# A nanobody against an Acholeplasmataceae NAD(+) diphosphatase

Target sequence, possibly one domain of the enzyme: MKLLYCPTCGNKLSLKEIGDEGMIPYCQKCLKPWFDITYPTVIVLVVNENKEVLLLKQNEVTKDFYVLVAGYHQPGETLESTAIREVLEETGQVVNKFVYQKSFYYEKKDNIISGFIAYVKKQPFNQSLEVDELKWATIQEAKQLIKEGSIAYQMLELYI

Starting nanobody: QVQLVESGGGLVQAGASLRLSCAASGSSSINGILLNGWYRQAPGKQRELVAAIVSTSGVANYADSVKGRFTISRDRAKNMVYLQMNSLKPEDTAVYYCNFLYYINGQNRQSWGQGTQVTVSS

The site on this diphosphatase combines a helix (Glu80 to Glu89), a loop running into a strand (Val94 to Phe98), and a loop carrying Gln123 and Asn126. The nanobody meets it with its three binding loops, CDR1 to CDR3, and framework residue Leu49. Numbering is sequential along each chain and follows no antibody scheme.

Every structure and every effect on binding here is a computational prediction, not a measurement. Each mutant is made from, and compared with, the best design so far, called the incumbent.

## The hydrophobic patch and its rim

L35Y changes a CDR1 leucine that rests against the target's Ile84, Val94 and Val95. This mutant's affinity probably sinks far below the incumbent's. The model cannot place it reliably, and a plausible reason is that tyrosine is too bulky or polar for this nonpolar spot.

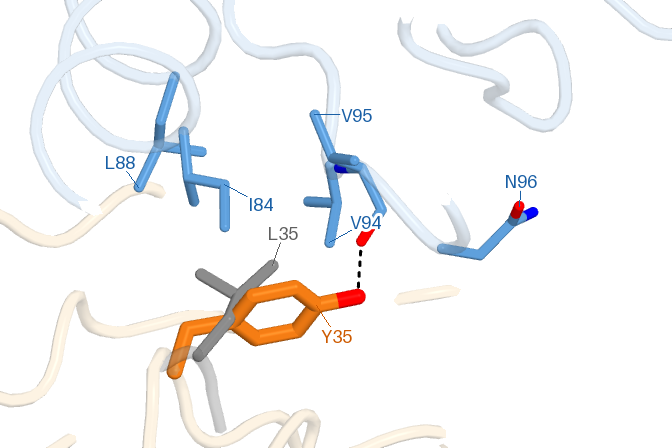
L35Y near target Ile84, Val94 and Val95, with the old side chain gray, the new one orange and target residues blue. Throughout, dashed lines are the polar contacts of just the one model drawn; only those that persist from model to model count as bonds in the text.

V59T alters a CDR2 valine lying against target Arg85 and Glu89. According to the structural model, it leaves binding essentially unaffected, and the incumbent stays. Threonine keeps the same contacts, probably because it shares valine's size and branched shape.

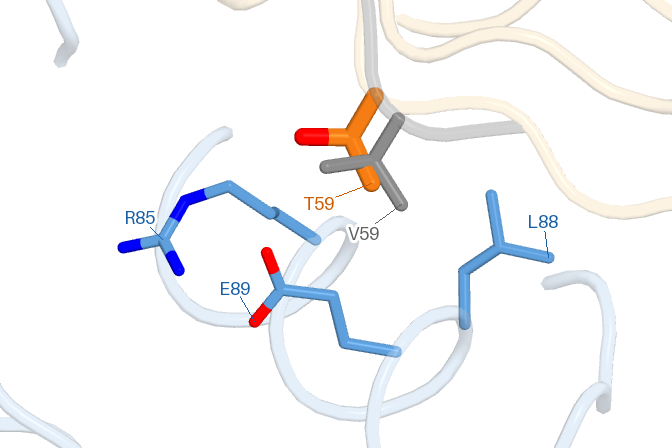
V59T beside target Arg85, Leu88 and Glu89.

S57D+L101Y replaces a CDR2 serine that grazes target Arg85 and a CDR3 leucine that meets Ile84, Val95 and Phe98. Predicted binding is far worse than the incumbent's. No dependable complex emerges, and this mutant alone cannot separate the effect of the new charge from that of the new ring.

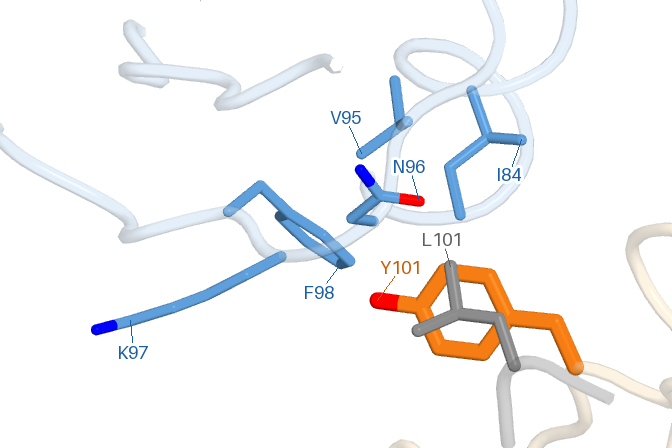
L101Y with target Ile84 and Val95 to Phe98.

L101F changes only that leucine, on the target patch of Ile84, Val95 and Phe98. Computed affinity increases, and the mutant becomes the incumbent. Phe101 keeps these partners and reaches Asn96 and Lys97, suggesting that a broad nonpolar ring covers the strand better.

Elsewhere, binder Leu34 gains contact with target Ser81, and binder Asn108 with Lys97. Binder Asn61 moves its hydrogen bond from the backbone of target Leu88 to that of Gly92, while binder Gln110 loses its packing against Asn96.

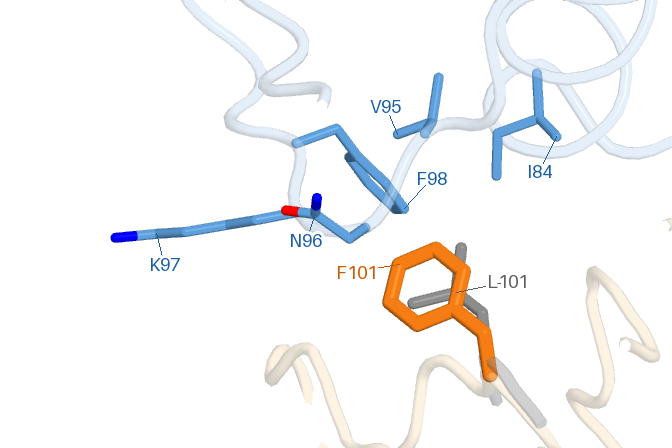
L101F with target Ile84 and Val95 to Phe98.

I30L exchanges a CDR1 isoleucine that has no lasting contact with the target. The mutation is predicted to leave the complex about as stable as before, and it is not kept. Leucine also stays clear of the target, which likely explains the indifference.

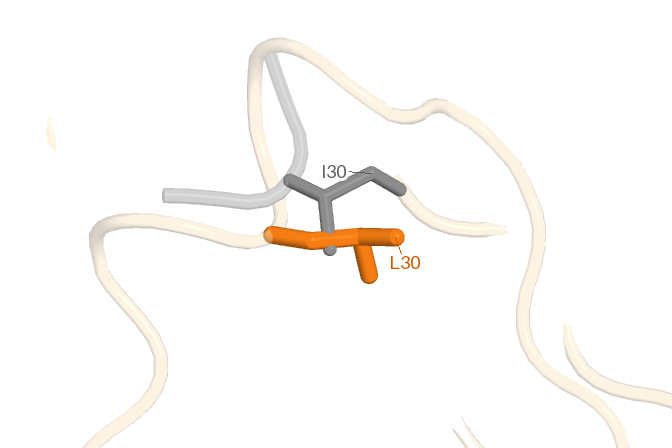
I30L, with no target residue near enough to draw.

T56K+N108R replaces a CDR2 threonine that brushes target Gly76, Glu77 and Ser81, and a CDR3 asparagine that touches target Lys97 and hydrogen-bonds to the Phe98 backbone. Affinity probably falls far below the incumbent's. The binding geometry becomes uncertain. Arginine might forfeit the hydrogen bond and repel Lys97, or lysine might crowd the helix, but neither mutation is isolated.

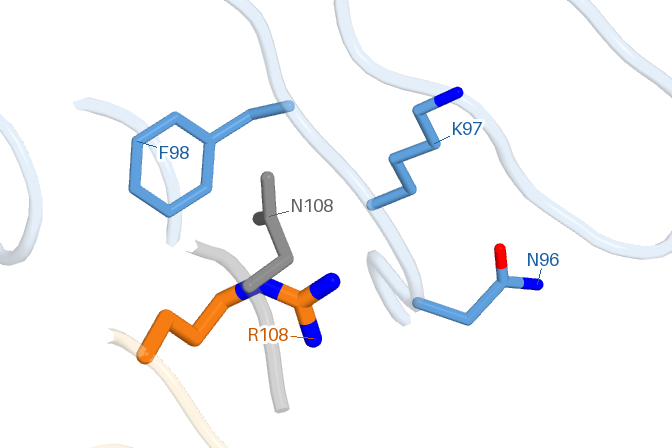
N108R near target Asn96, Lys97 and Phe98, with the mutant laid onto the earlier design's pose.

## Around Leu88 and the strand

A60Y enlarges a CDR2 alanine that only skims target Leu88. In the model, it sharply decreases binding. Tyrosine makes the same glancing contact, so the contacts do not explain the loss.

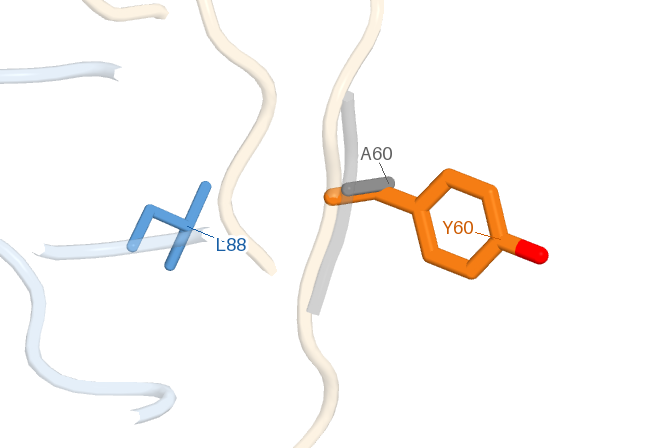
A60Y beside target Leu88.

N61E changes a CDR2 asparagine that sits against target Leu88 and hydrogen-bonds to Asn126 and the Gly92 backbone. Binding is expected to be far worse than the incumbent's. Glu61 retains Leu88 and the Asn126 bond but loses Gly92. Binder Leu34 also leaves target Ser81, and binder Gln110 loses a hydrogen bond to the Asn96 backbone. The longer, negatively charged side chain may fit poorly here, with target Glu89 nearby.

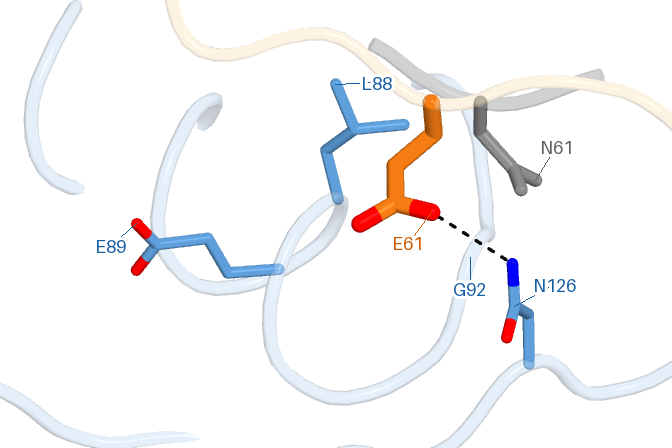
N61E among target Leu88, Glu89, Gly92 and Asn126.

F101Y adds a hydroxyl to the binder ring that covers target Ile84 and Val95 to Phe98. Modelled affinity decreases steeply relative to the incumbent. Tyr101 retains only Ile84. Binder Val59 and Asn108 lose target Arg85 and Lys97 respectively, while binder Asp64 picks up Pro124. The hydroxyl apparently cannot be accommodated without shifting the nanobody. Tyrosine alone could therefore account for the earlier S57D+L101Y result.

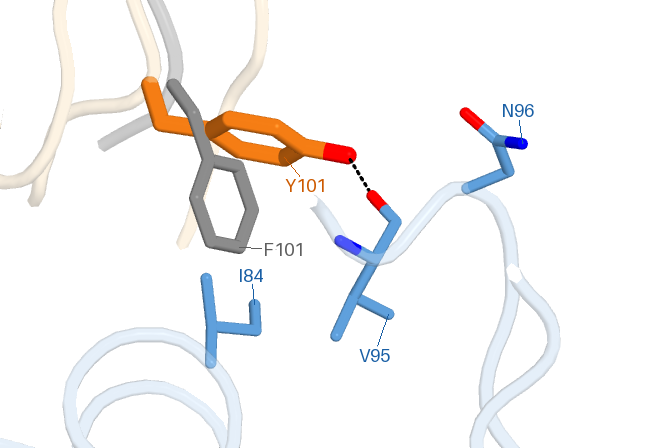
F101Y near target Ile84, Val95 and Asn96, with the old binder laid onto the new pose.

N36M replaces a CDR1 asparagine with no regular partner on the target. It is predicted to destabilize the complex. Methionine finds no partner either, although binder Leu34 loses target Ser81 and binder Lys67 gains a hydrogen bond to Asn126. The effect may be indirect, through the positioning of CDR1.

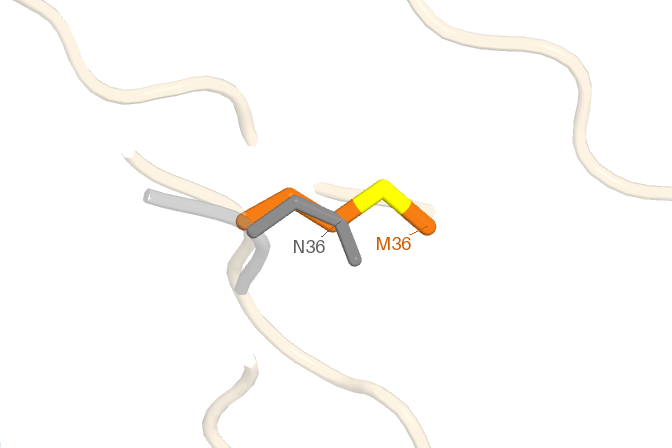
N36M, with no target residue within drawing range.

V59H changes the binder valine that now touches target Arg85, Leu88 and Glu89. Affinity probably drops below that of the incumbent, which is still the L101F design. His59 loses Arg85, binder Ala52 leaves target Val94, and binder Asn61 loses its bond to Gly92. Taken with V59T, this suggests that a compact, branched side chain suits this part of the helix better than a ring.

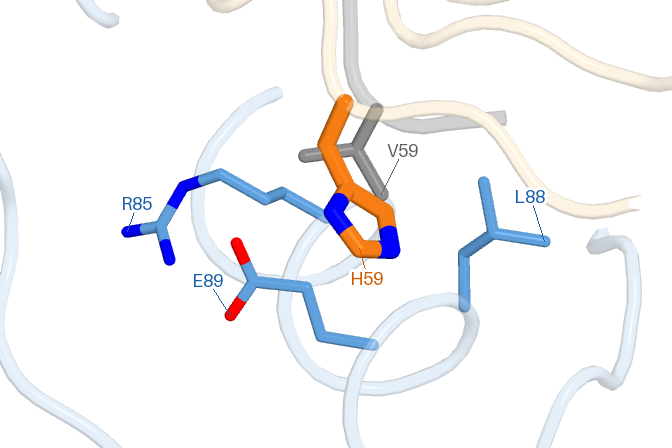
V59H beside target Arg85, Leu88 and Glu89.

## The strand edge and the helix around Ser81

R109F+Q110N changes adjacent CDR3 residues: Arg109 has no persistent target contact, and Gln110 hydrogen-bonds to the backbone of target Asn96. According to the model, the pair increases binding, and both mutations join the incumbent. Asn110 keeps the bond, Phe109 makes no steady contact, and binder Phe101 loses its contact with target Ile84 in this structure. These contacts offer no clear explanation, and neither mutation can take the credit alone.

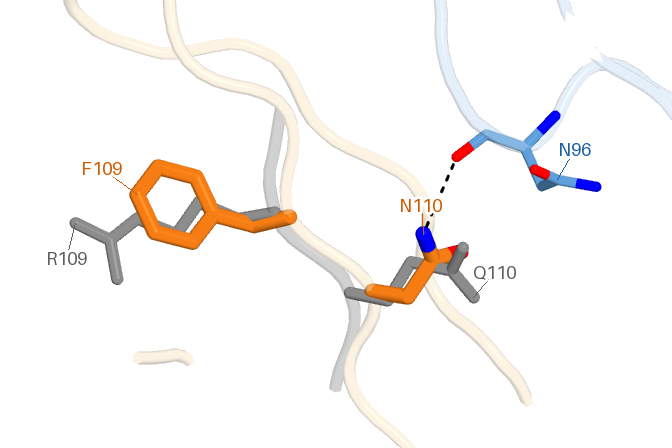
R109F+Q110N with target Asn96.

V54H replaces a CDR2 valine that leans on target Arg85 and Leu88. Predicted binding is better than the incumbent's, so His54 is carried forward. It hydrogen-bonds to both the side chain and backbone of target Ser81 and lies against Ile84 and Arg85, giving up Leu88. Binder Asn108 also gains packing against target Phe98. Histidine probably suits this partly polar surface because its ring offers both a flat face and hydrogen-bonding nitrogens.

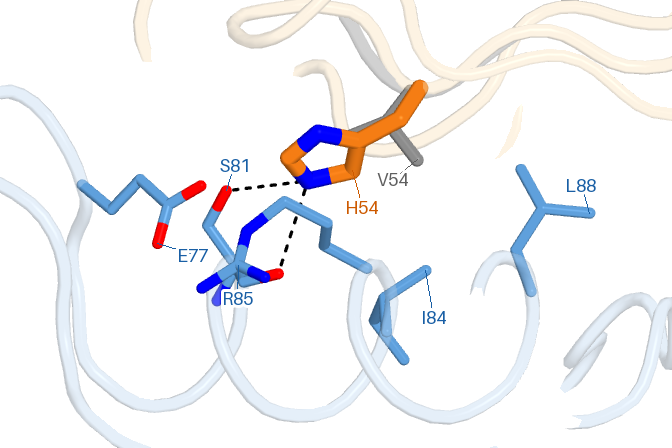
V54H with target Ser81, Ile84, Arg85 and Leu88.

T56S removes a methyl group from the binder threonine in light contact with target Gly76, Glu77 and Ser81. Computed affinity is roughly maintained, and the incumbent keeps Thr56. Serine does form a hydrogen bond to Ser81, but a bond at the rim may merely replace one with water.

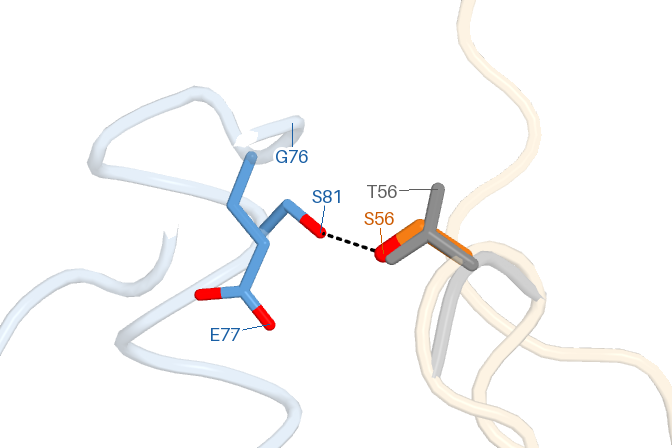
T56S near target Gly76, Glu77 and Ser81.

N61S shortens the binder asparagine that touches target Leu88 and bonds to Gly92 and Asn126. The predicted stability of the complex is about unchanged, so Asn61 stays. Ser61 keeps Leu88 and the Asn126 bond, and binder Thr56 gains a hydrogen bond to target Ser81. Serine loses Gly92 just as glutamate does, so the N61E penalty more likely reflects charge or length than that missing bond.

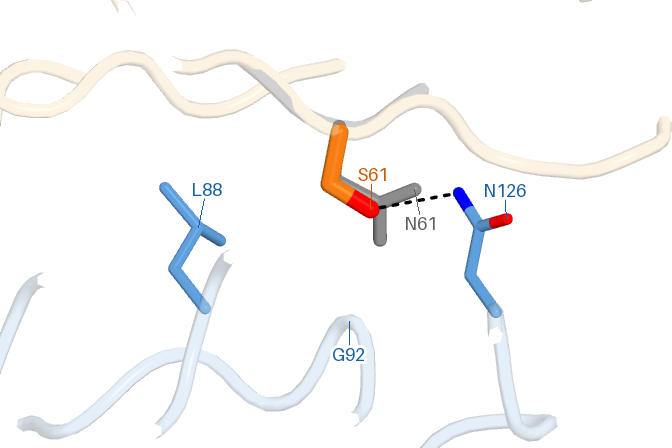
N61S among target Leu88, Gly92 and Asn126.

L34T+N108V changes a CDR1 leucine spanning target Ser81, Ile84 and Phe98, and the CDR3 asparagine that contacts Lys97 and Phe98 and bonds to the latter's backbone. Affinity probably sinks far below the incumbent's. Thr34 no longer reaches Phe98, and Val108 keeps only its packing against Phe98. Binder His54 and Phe101 lose target Ile84 and Lys97 respectively. Reduced nonpolar coverage and the missing hydrogen bond are both plausible causes, which this mutant cannot distinguish.

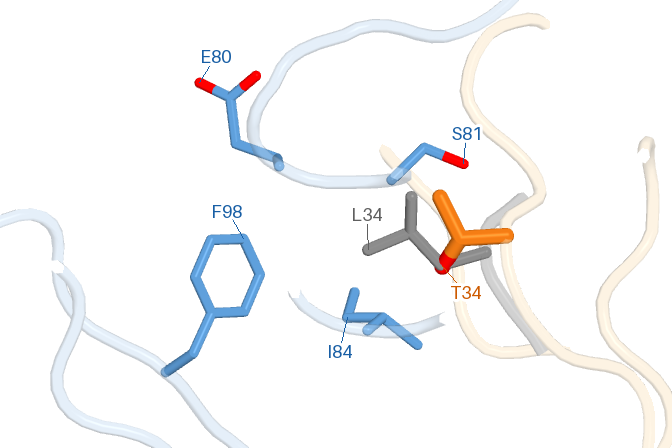
L34T with target Glu80, Ser81, Ile84 and Phe98.

## The whole interface

The best design is V54H+L101F+R109F+Q110N. It is predicted to bind far better than the starting nanobody, and its interface is modelled with confidence.

Final sequence: QVQLVESGGGLVQAGASLRLSCAASGSSSINGILLNGWYRQAPGKQRELVAAIHSTSGVANYADSVKGRFTISRDRAKNMVYLQMNSLKPEDTAVYYCNFFYYINGQNFNSWGQGTQVTVSS

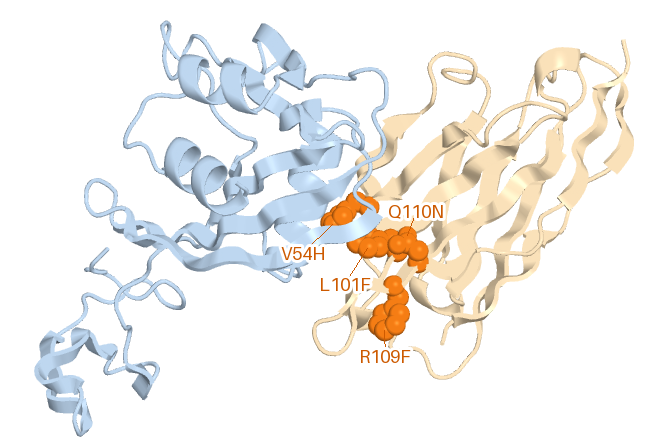
The final complex, with the target pale blue, the binder pale orange and the side chains of V54H+L101F+R109F+Q110N as orange spheres.

The predictions favor a nonpolar center over target Ile84, Val95 and Phe98, supplied in the final model by binder Leu34, Leu35 and Phe101. At 101, phenylalanine is preferred to leucine. Binder Leu49 and Ala52 cover target Val94, and binder Tyr103 meets Glu80 and Phe98, although these positions are untested. Along the strand, binder Asn108 and Asn110 hydrogen-bond to the target backbone, with the benefit of Asn110 seen only alongside Phe109.

Against the helix and the adjoining loops, the predictions favor histidine at binder position 54 to engage target Ser81, a compact branched residue such as valine or threonine at 59, and a small, neutral polar residue such as asparagine or serine at 61.

They argue against tyrosine at 35, 60 or 101, methionine at 36, histidine at 59 and glutamate at 61. They also disfavor T56K+N108R and L34T+N108V, which makes Asn108 prudent to keep even though its own contribution is never isolated.